# Editing a minibinder against the phosphocarrier protein HPr

A histidine that carries a phosphoryl group during bacterial sugar uptake is the landmark of this site on HPr, here from Halobacteroidaceae. The binder is a helical protein of 92 residues.

Target sequence: MVTKEVKIKNQTGLHARPAALLVDVANKFESELKIIHGNKEANVKSIISLISLAIGCDDAVIIQGDGVDEEEAVAEIATIIKGKFNE

Starting binder: SRFRRAAALLRGVVERSGDPELAERVIRRAREKDYVEFTELAVELLRRVKRPRPLKLAAEGLLNILEADDFGAEEDAPVLRMIVAEAKRLEQ

All structures and changes in binding below come from computation, not measurement.

The histidine, target H15, lies in a loop beside a largely helical surface. At the start, the binder meets that surface mainly through helix 5: V79 rests on target A16, M82 on target A20, V23 and I47, and I83 on target I47 and I48. Binder E86 hydrogen-bonds to target S46 and the backbone of I47, while V43, in helix 3, lies against target I51.

Each step applies one or more edits to the baseline, meaning the best design so far, and is judged against it.

## Step 1: E75L

Does E75L confer improved recognition of the target? No, predicted recognition worsens.

Binder E75, in helix 5, has no lasting contact with the target, yet with leucine there the binder cannot be placed reliably. The contacts do not explain this loss, and the edit is dropped.

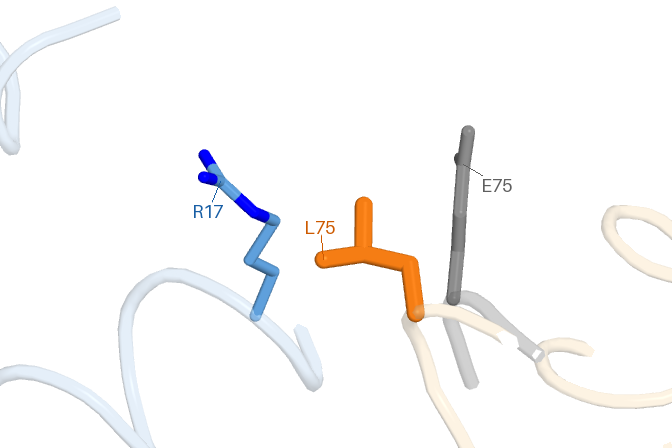
E75L near target R17, with the old side chain in gray, the new one in orange and the target in blue. Dashes in these pictures mark polar contacts in a single prediction; the text follows the consensus of the predictions, so the two can differ.

## Step 2: V43I, R47F and E75K

Can you tell whether V43I, R47F and E75K improve the binder's affinity? No, predicted affinity drops.

In helix 3, binder V43 rests on target I51 and R47 grazes target S52. The edits enlarge the first, make the second aromatic and reverse the charge at position 75. No dependable pose emerges, so no single edit can be blamed, and none is kept.

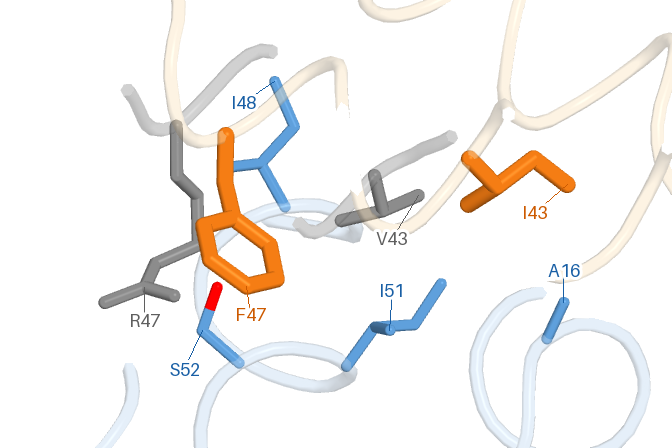
R47F and V43I overlaid on the baseline pose, with target A16, I48, I51 and S52.

## Step 3: R47E, P54Y and E75L

Does the variant with R47E, P54Y and E75L bind more tightly than the baseline? No, it is predicted to bind less tightly.

Of these binder residues, only R47 reaches the target, brushing S52; P54, in helix 4, and E75 make no stable contact. The variant's placement is uncertain, and it is discarded. E75L hurts this baseline by itself, so it may account for the decline.

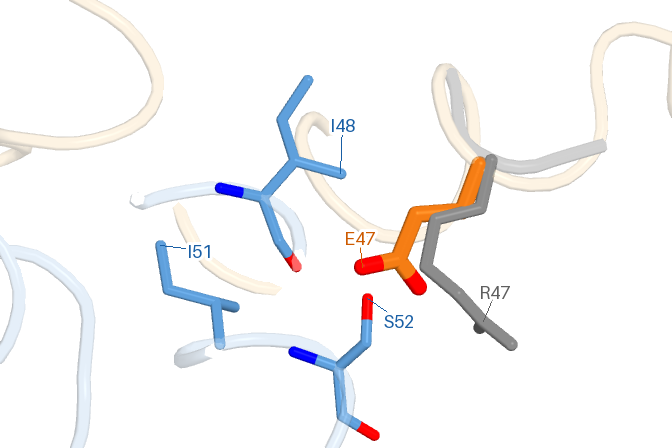
R47E overlaid on the baseline pose, with target I48, I51 and S52.

## Step 4: I83L

Does I83L improve recognition of the target? No, predicted recognition becomes much worse.

Binder I83 nestles against target I47 and I48, whereas the leucine variant has no well-defined pose. The two side chains match in size and differ in branching, which suggests that the starting interface is sensitive to shape here. Isoleucine stays.

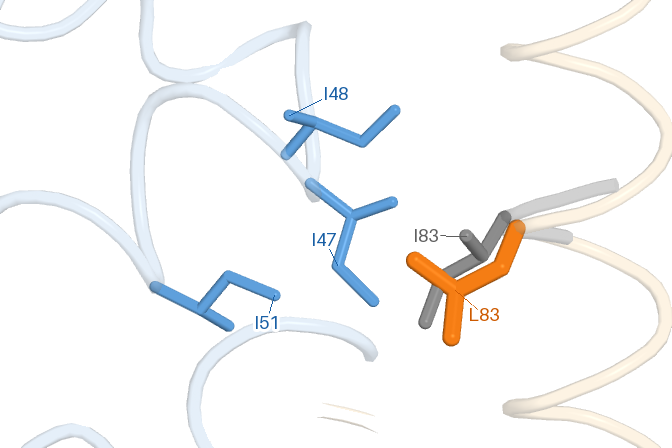
I83L beside target I47, I48 and I51.

## Step 5: D76E, V79T and I83D

Would you expect D76E, V79T and I83D to raise affinity? No, computed affinity falls sharply.

All three lie in helix 5. Binder D76 has no persistent contact, but V79 covers target A16 and I83 covers target I47 and I48. The variant cannot be placed with confidence and is set aside. Burying a hydroxyl and a carboxylate against hydrocarbon is a plausible cost, although the edits are not tested separately.

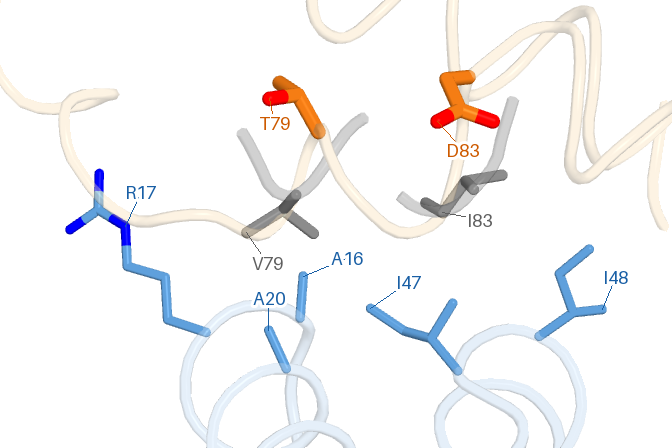
V79T and I83D overlaid on the baseline pose, with target A16, R17, A20, I47 and I48.

## Step 6: R47N, E75N and V79L

Does the binder hold the target more tightly with R47N, E75N and V79L? No, its modelled grip loosens.

Two charged binder residues with little or no target contact become neutral, and V79, which sits on target A16, grows longer. Without a trustworthy pose for the variant, the cause remains open. The baseline is unchanged.

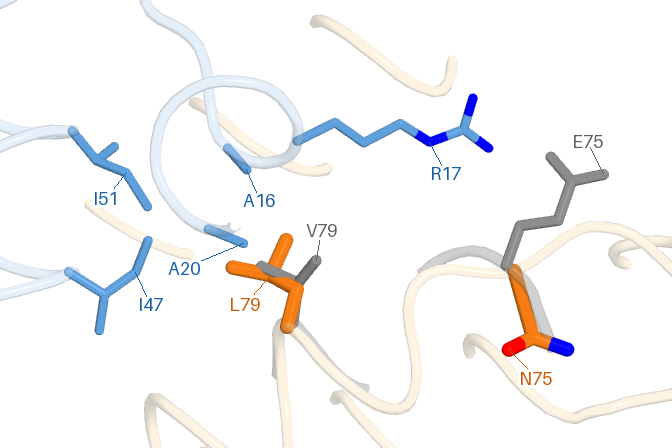
V79L and E75N with target A16, R17, A20, I47 and I51.

## Step 7: I83M

Does I83M confer better recognition? No, computed recognition worsens.

Methionine keeps binder position 83 hydrophobic, but the packing against target I47 and I48 gives way to an uncertain pose. As with leucine, greasiness alone seems insufficient in this baseline, though the loss is smaller. The edit is not kept.

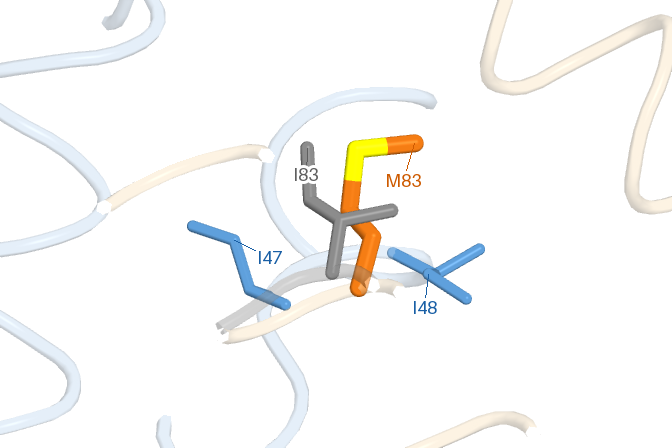
I83M beside target I47 and I48.

## Step 8: V79I

Can you say whether V79I improves affinity? No, predicted affinity is about steady.

Isoleucine preserves valine's contact with target A16 and also reaches target R17. There appears to be room for another carbon on this branched side chain, but the added contact brings no clear benefit, so valine stays.

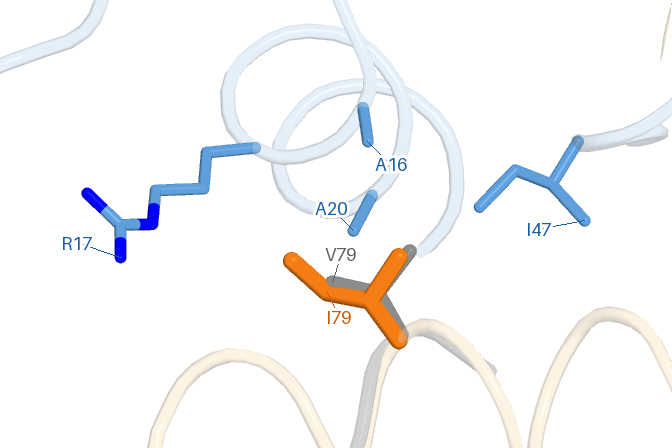
V79I with target A16, R17, A20 and I47.

## Step 9: G72D

Does the G72D variant bind more tightly than the baseline? Yes, it is predicted to bind far more tightly.

Binder G72, in a loop, has no regular target partner, and aspartate there only grazes target R17. The whole pose shifts, however. In helix 4, binder L57 now leans on target I48, while binder N64 meets target I51 and hydrogen-bonds to the backbone of target A16.

An acid may be drawn toward the arginine, or replacing flexible glycine may reshape the loop. Either way, the gain seems to owe more to the new seating than to the aspartate's faint contact. G72D enters the baseline.

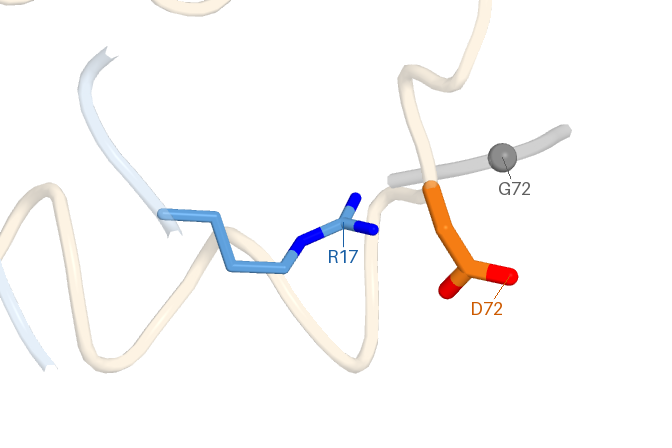
G72D near target R17, with the starting binder overlaid on the variant's pose.

## Step 10: L57F, V79S and E86W

Do L57F, V79S and E86W improve recognition? No, predicted recognition deteriorates greatly.

Binder F57 still touches target I48, as leucine does. Binder V79 spans target A16, R17 and A20 in the baseline, but the smaller serine reaches only A16. Binder W86 lies against target S46 and I48 without glutamate's hydrogen bonds to S46 and the I47 backbone. Lost packing and lost hydrogen bonds could both contribute, and all three edits are dropped.

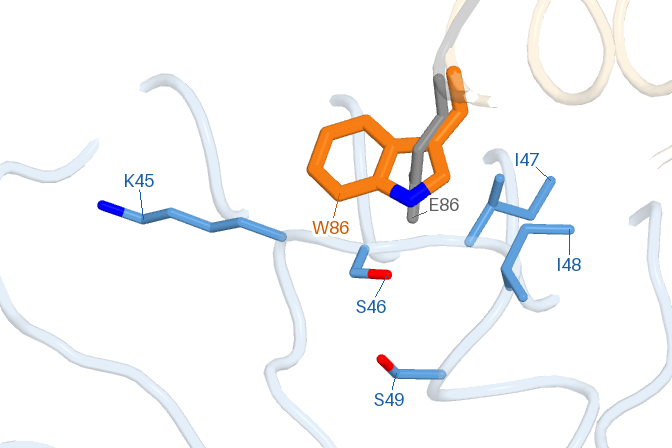
E86W with target K45, S46, I47, I48 and S49.

## Step 11: P54Y, E75L and L90R

Would you expect P54Y, E75L and L90R to raise affinity? Yes, predicted affinity improves.

Near the end of helix 5, binder L90 only skims target I48. Arginine settles against that residue and hydrogen-bonds to target S46 and S49, a role suited to its long stem and polar tip. Binder L75 gives up the salt bridge that E75 makes with target R17 in this baseline, but remains against it. Position 54 has no consistent contact before or after, and binder N64 gains packing with target H15.

The contacts point to L90R, but no variant isolates it. E75L, harmful alone in step 1, may now be harmless or merely outweighed. All three edits join the baseline.

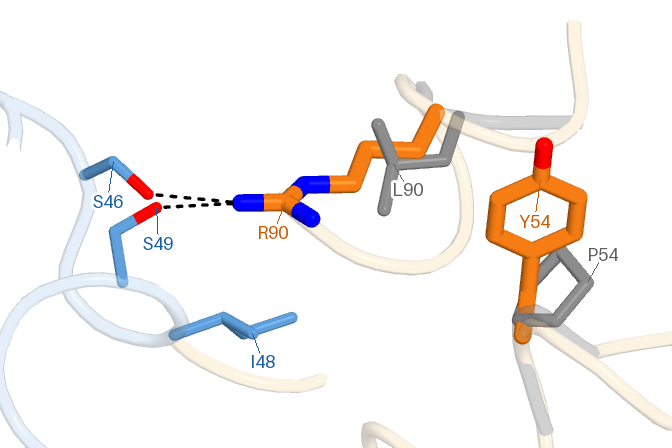
L90R and P54Y, with target S46, I48 and S49.

## Step 12: I83L

Does the I83L variant bind more tightly than the present baseline? No, it is modelled to bind about as tightly.

Binder I83 now touches target I47; leucine touches both I47 and I48, and binder E86 adds packing against target I47. The edit so costly in step 4 is tolerated here, perhaps because the shifted, broader interface depends less on one side chain. It is not carried forward.

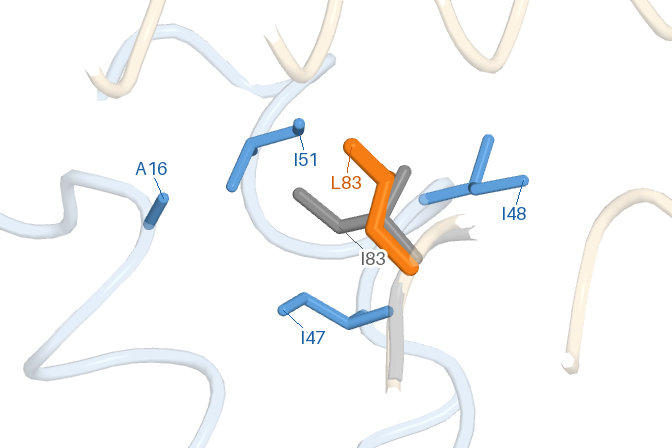
I83L with target A16, I47, I48 and I51.

## Step 13: N64E, A68L and A87K

Do N64E, A68L and A87K confer improved recognition? No, computed recognition is far worse.

Binder N64 makes backbone-mediated hydrogen bonds with target H15 and A16 and rests against target H15 and I51. Binder A68, in a loop, just reaches target H15, and A87, in helix 5, just reaches target I48. The variant has no reliable pose and is rejected. Glutamate lacks asparagine's side-chain hydrogen-bond donor, and the replacements for alanine may crowd the target, but these possibilities cannot be separated.

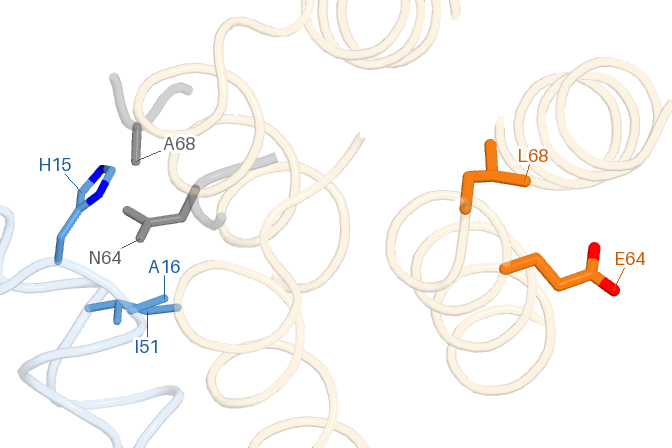
N64E and A68L overlaid on the baseline pose, with target H15, A16 and I51.

## Step 14: M82F

Can you tell whether M82F improves affinity? No, predicted affinity drops.

Both side chains at this helix 5 position meet target A20, V23 and I47, so the contacts alone give no explanation. Flexible methionine may follow this surface better than a rigid ring does. Methionine is retained.

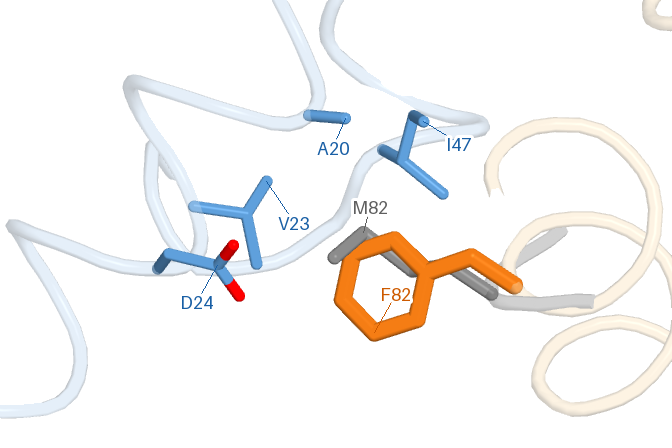
M82F with target A20, V23, D24 and I47.

## Step 15: I65M, D70Y and R90Y

Does the variant with I65M, D70Y and R90Y bind more tightly than the baseline? No, it is expected to bind less tightly.

In helix 4, methionine makes fuller contact with target A16 than binder I65 does. In the loop, binder D70 has a salt bridge and a backbone hydrogen bond with target R17, which tyrosine replaces with packing alone. Binder Y90 keeps a hydrogen bond to target S46 but loses target S49 and I48. The lost polar contacts plausibly outweigh the added packing, and the baseline stands.

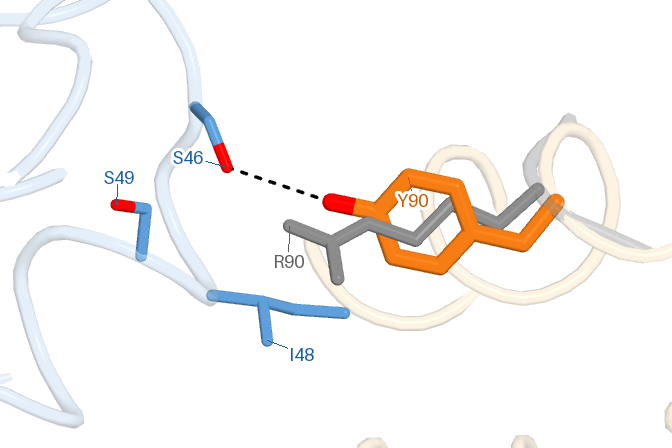
R90Y with target S46, I48 and S49.

## Step 16: D34N

Does D34N improve recognition of the target? No, predicted recognition is essentially unaffected.

Neither aspartate nor asparagine in this binder loop keeps contact with the target, which probably explains why removing the charge matters so little. The edit is left out.

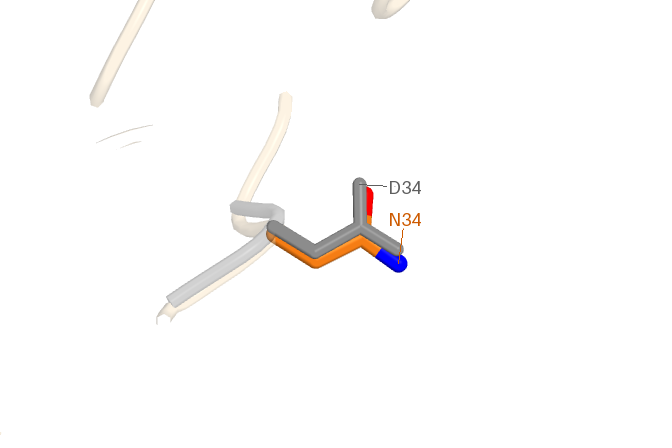
D34N, with no target residue close enough to draw.

## Step 17: K33R

Would you expect K33R to raise affinity? No, computed affinity stays about level.

The edit exchanges one positive side chain for another in binder helix 2, and neither engages the target. Lysine remains.

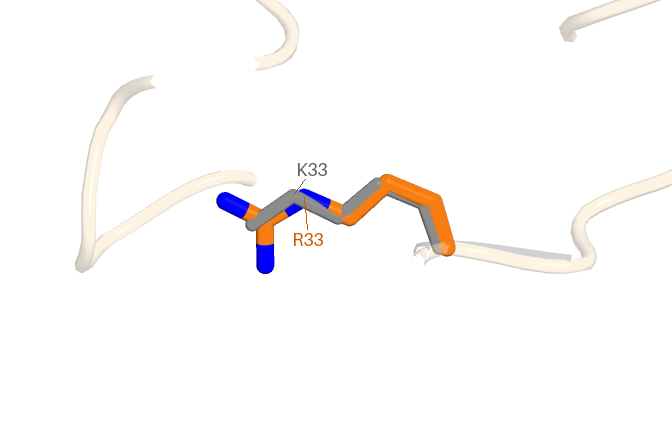
K33R, with no target residue nearby to show.

## The resulting design

The best design is the baseline from step 11, carrying P54Y, G72D, E75L and L90R. It is predicted to bind far better than the start, and its interface is modelled with confidence.

Final binder: SRFRRAAALLRGVVERSGDPELAERVIRRAREKDYVEFTELAVELLRRVKRPRYLKLAAEGLLNILEADDFDAELDAPVLRMIVAEAKRREQ

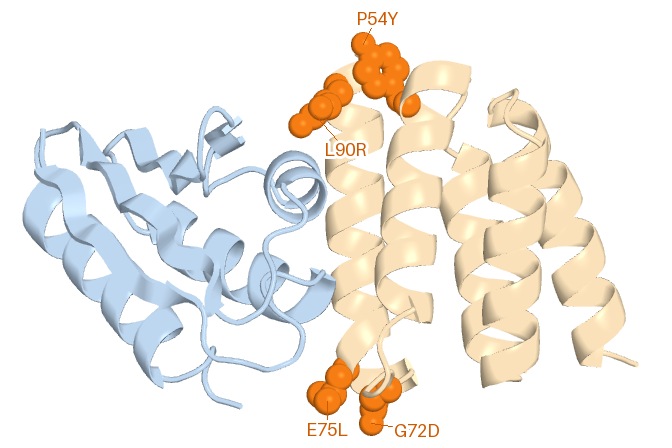
The final complex, with the target in pale blue, the binder in pale orange and side chains that differ from the start as orange spheres.

## What this target wants from a binder

The predictions favor a hydrophobic center of aliphatic and flexible side chains. Binder position 79 suits valine or isoleucine over target A16, and position 82 prefers methionine to phenylalanine against target A20, V23 and I47. Binder L57 covers target I48. Isoleucine is the safest choice at binder position 83, against target I47, with leucine tolerated only in the later baseline.

Around that center, the favored design supplies polar partners. Binder N64 meets target H15 and the A16 backbone. Binder D70 and D76 form salt bridges with target R17, while L75 lies against it and D72, the one edit with a predicted gain on its own, sits close by. Binder E86 hydrogen-bonds to target S46 and the backbone of I47 and I48, and binder R90 to target S46 and S49.

The predictions disfavor variants that put polar residues at binder positions 79 or 83, combine an acid at 64 with bulk at 68 and 87, or trade the hydrogen-bonding residues at 70, 86 and 90 for aromatic rings, although each of these warnings rests on combined edits. Conservative edits away from the interface offer no predicted gain.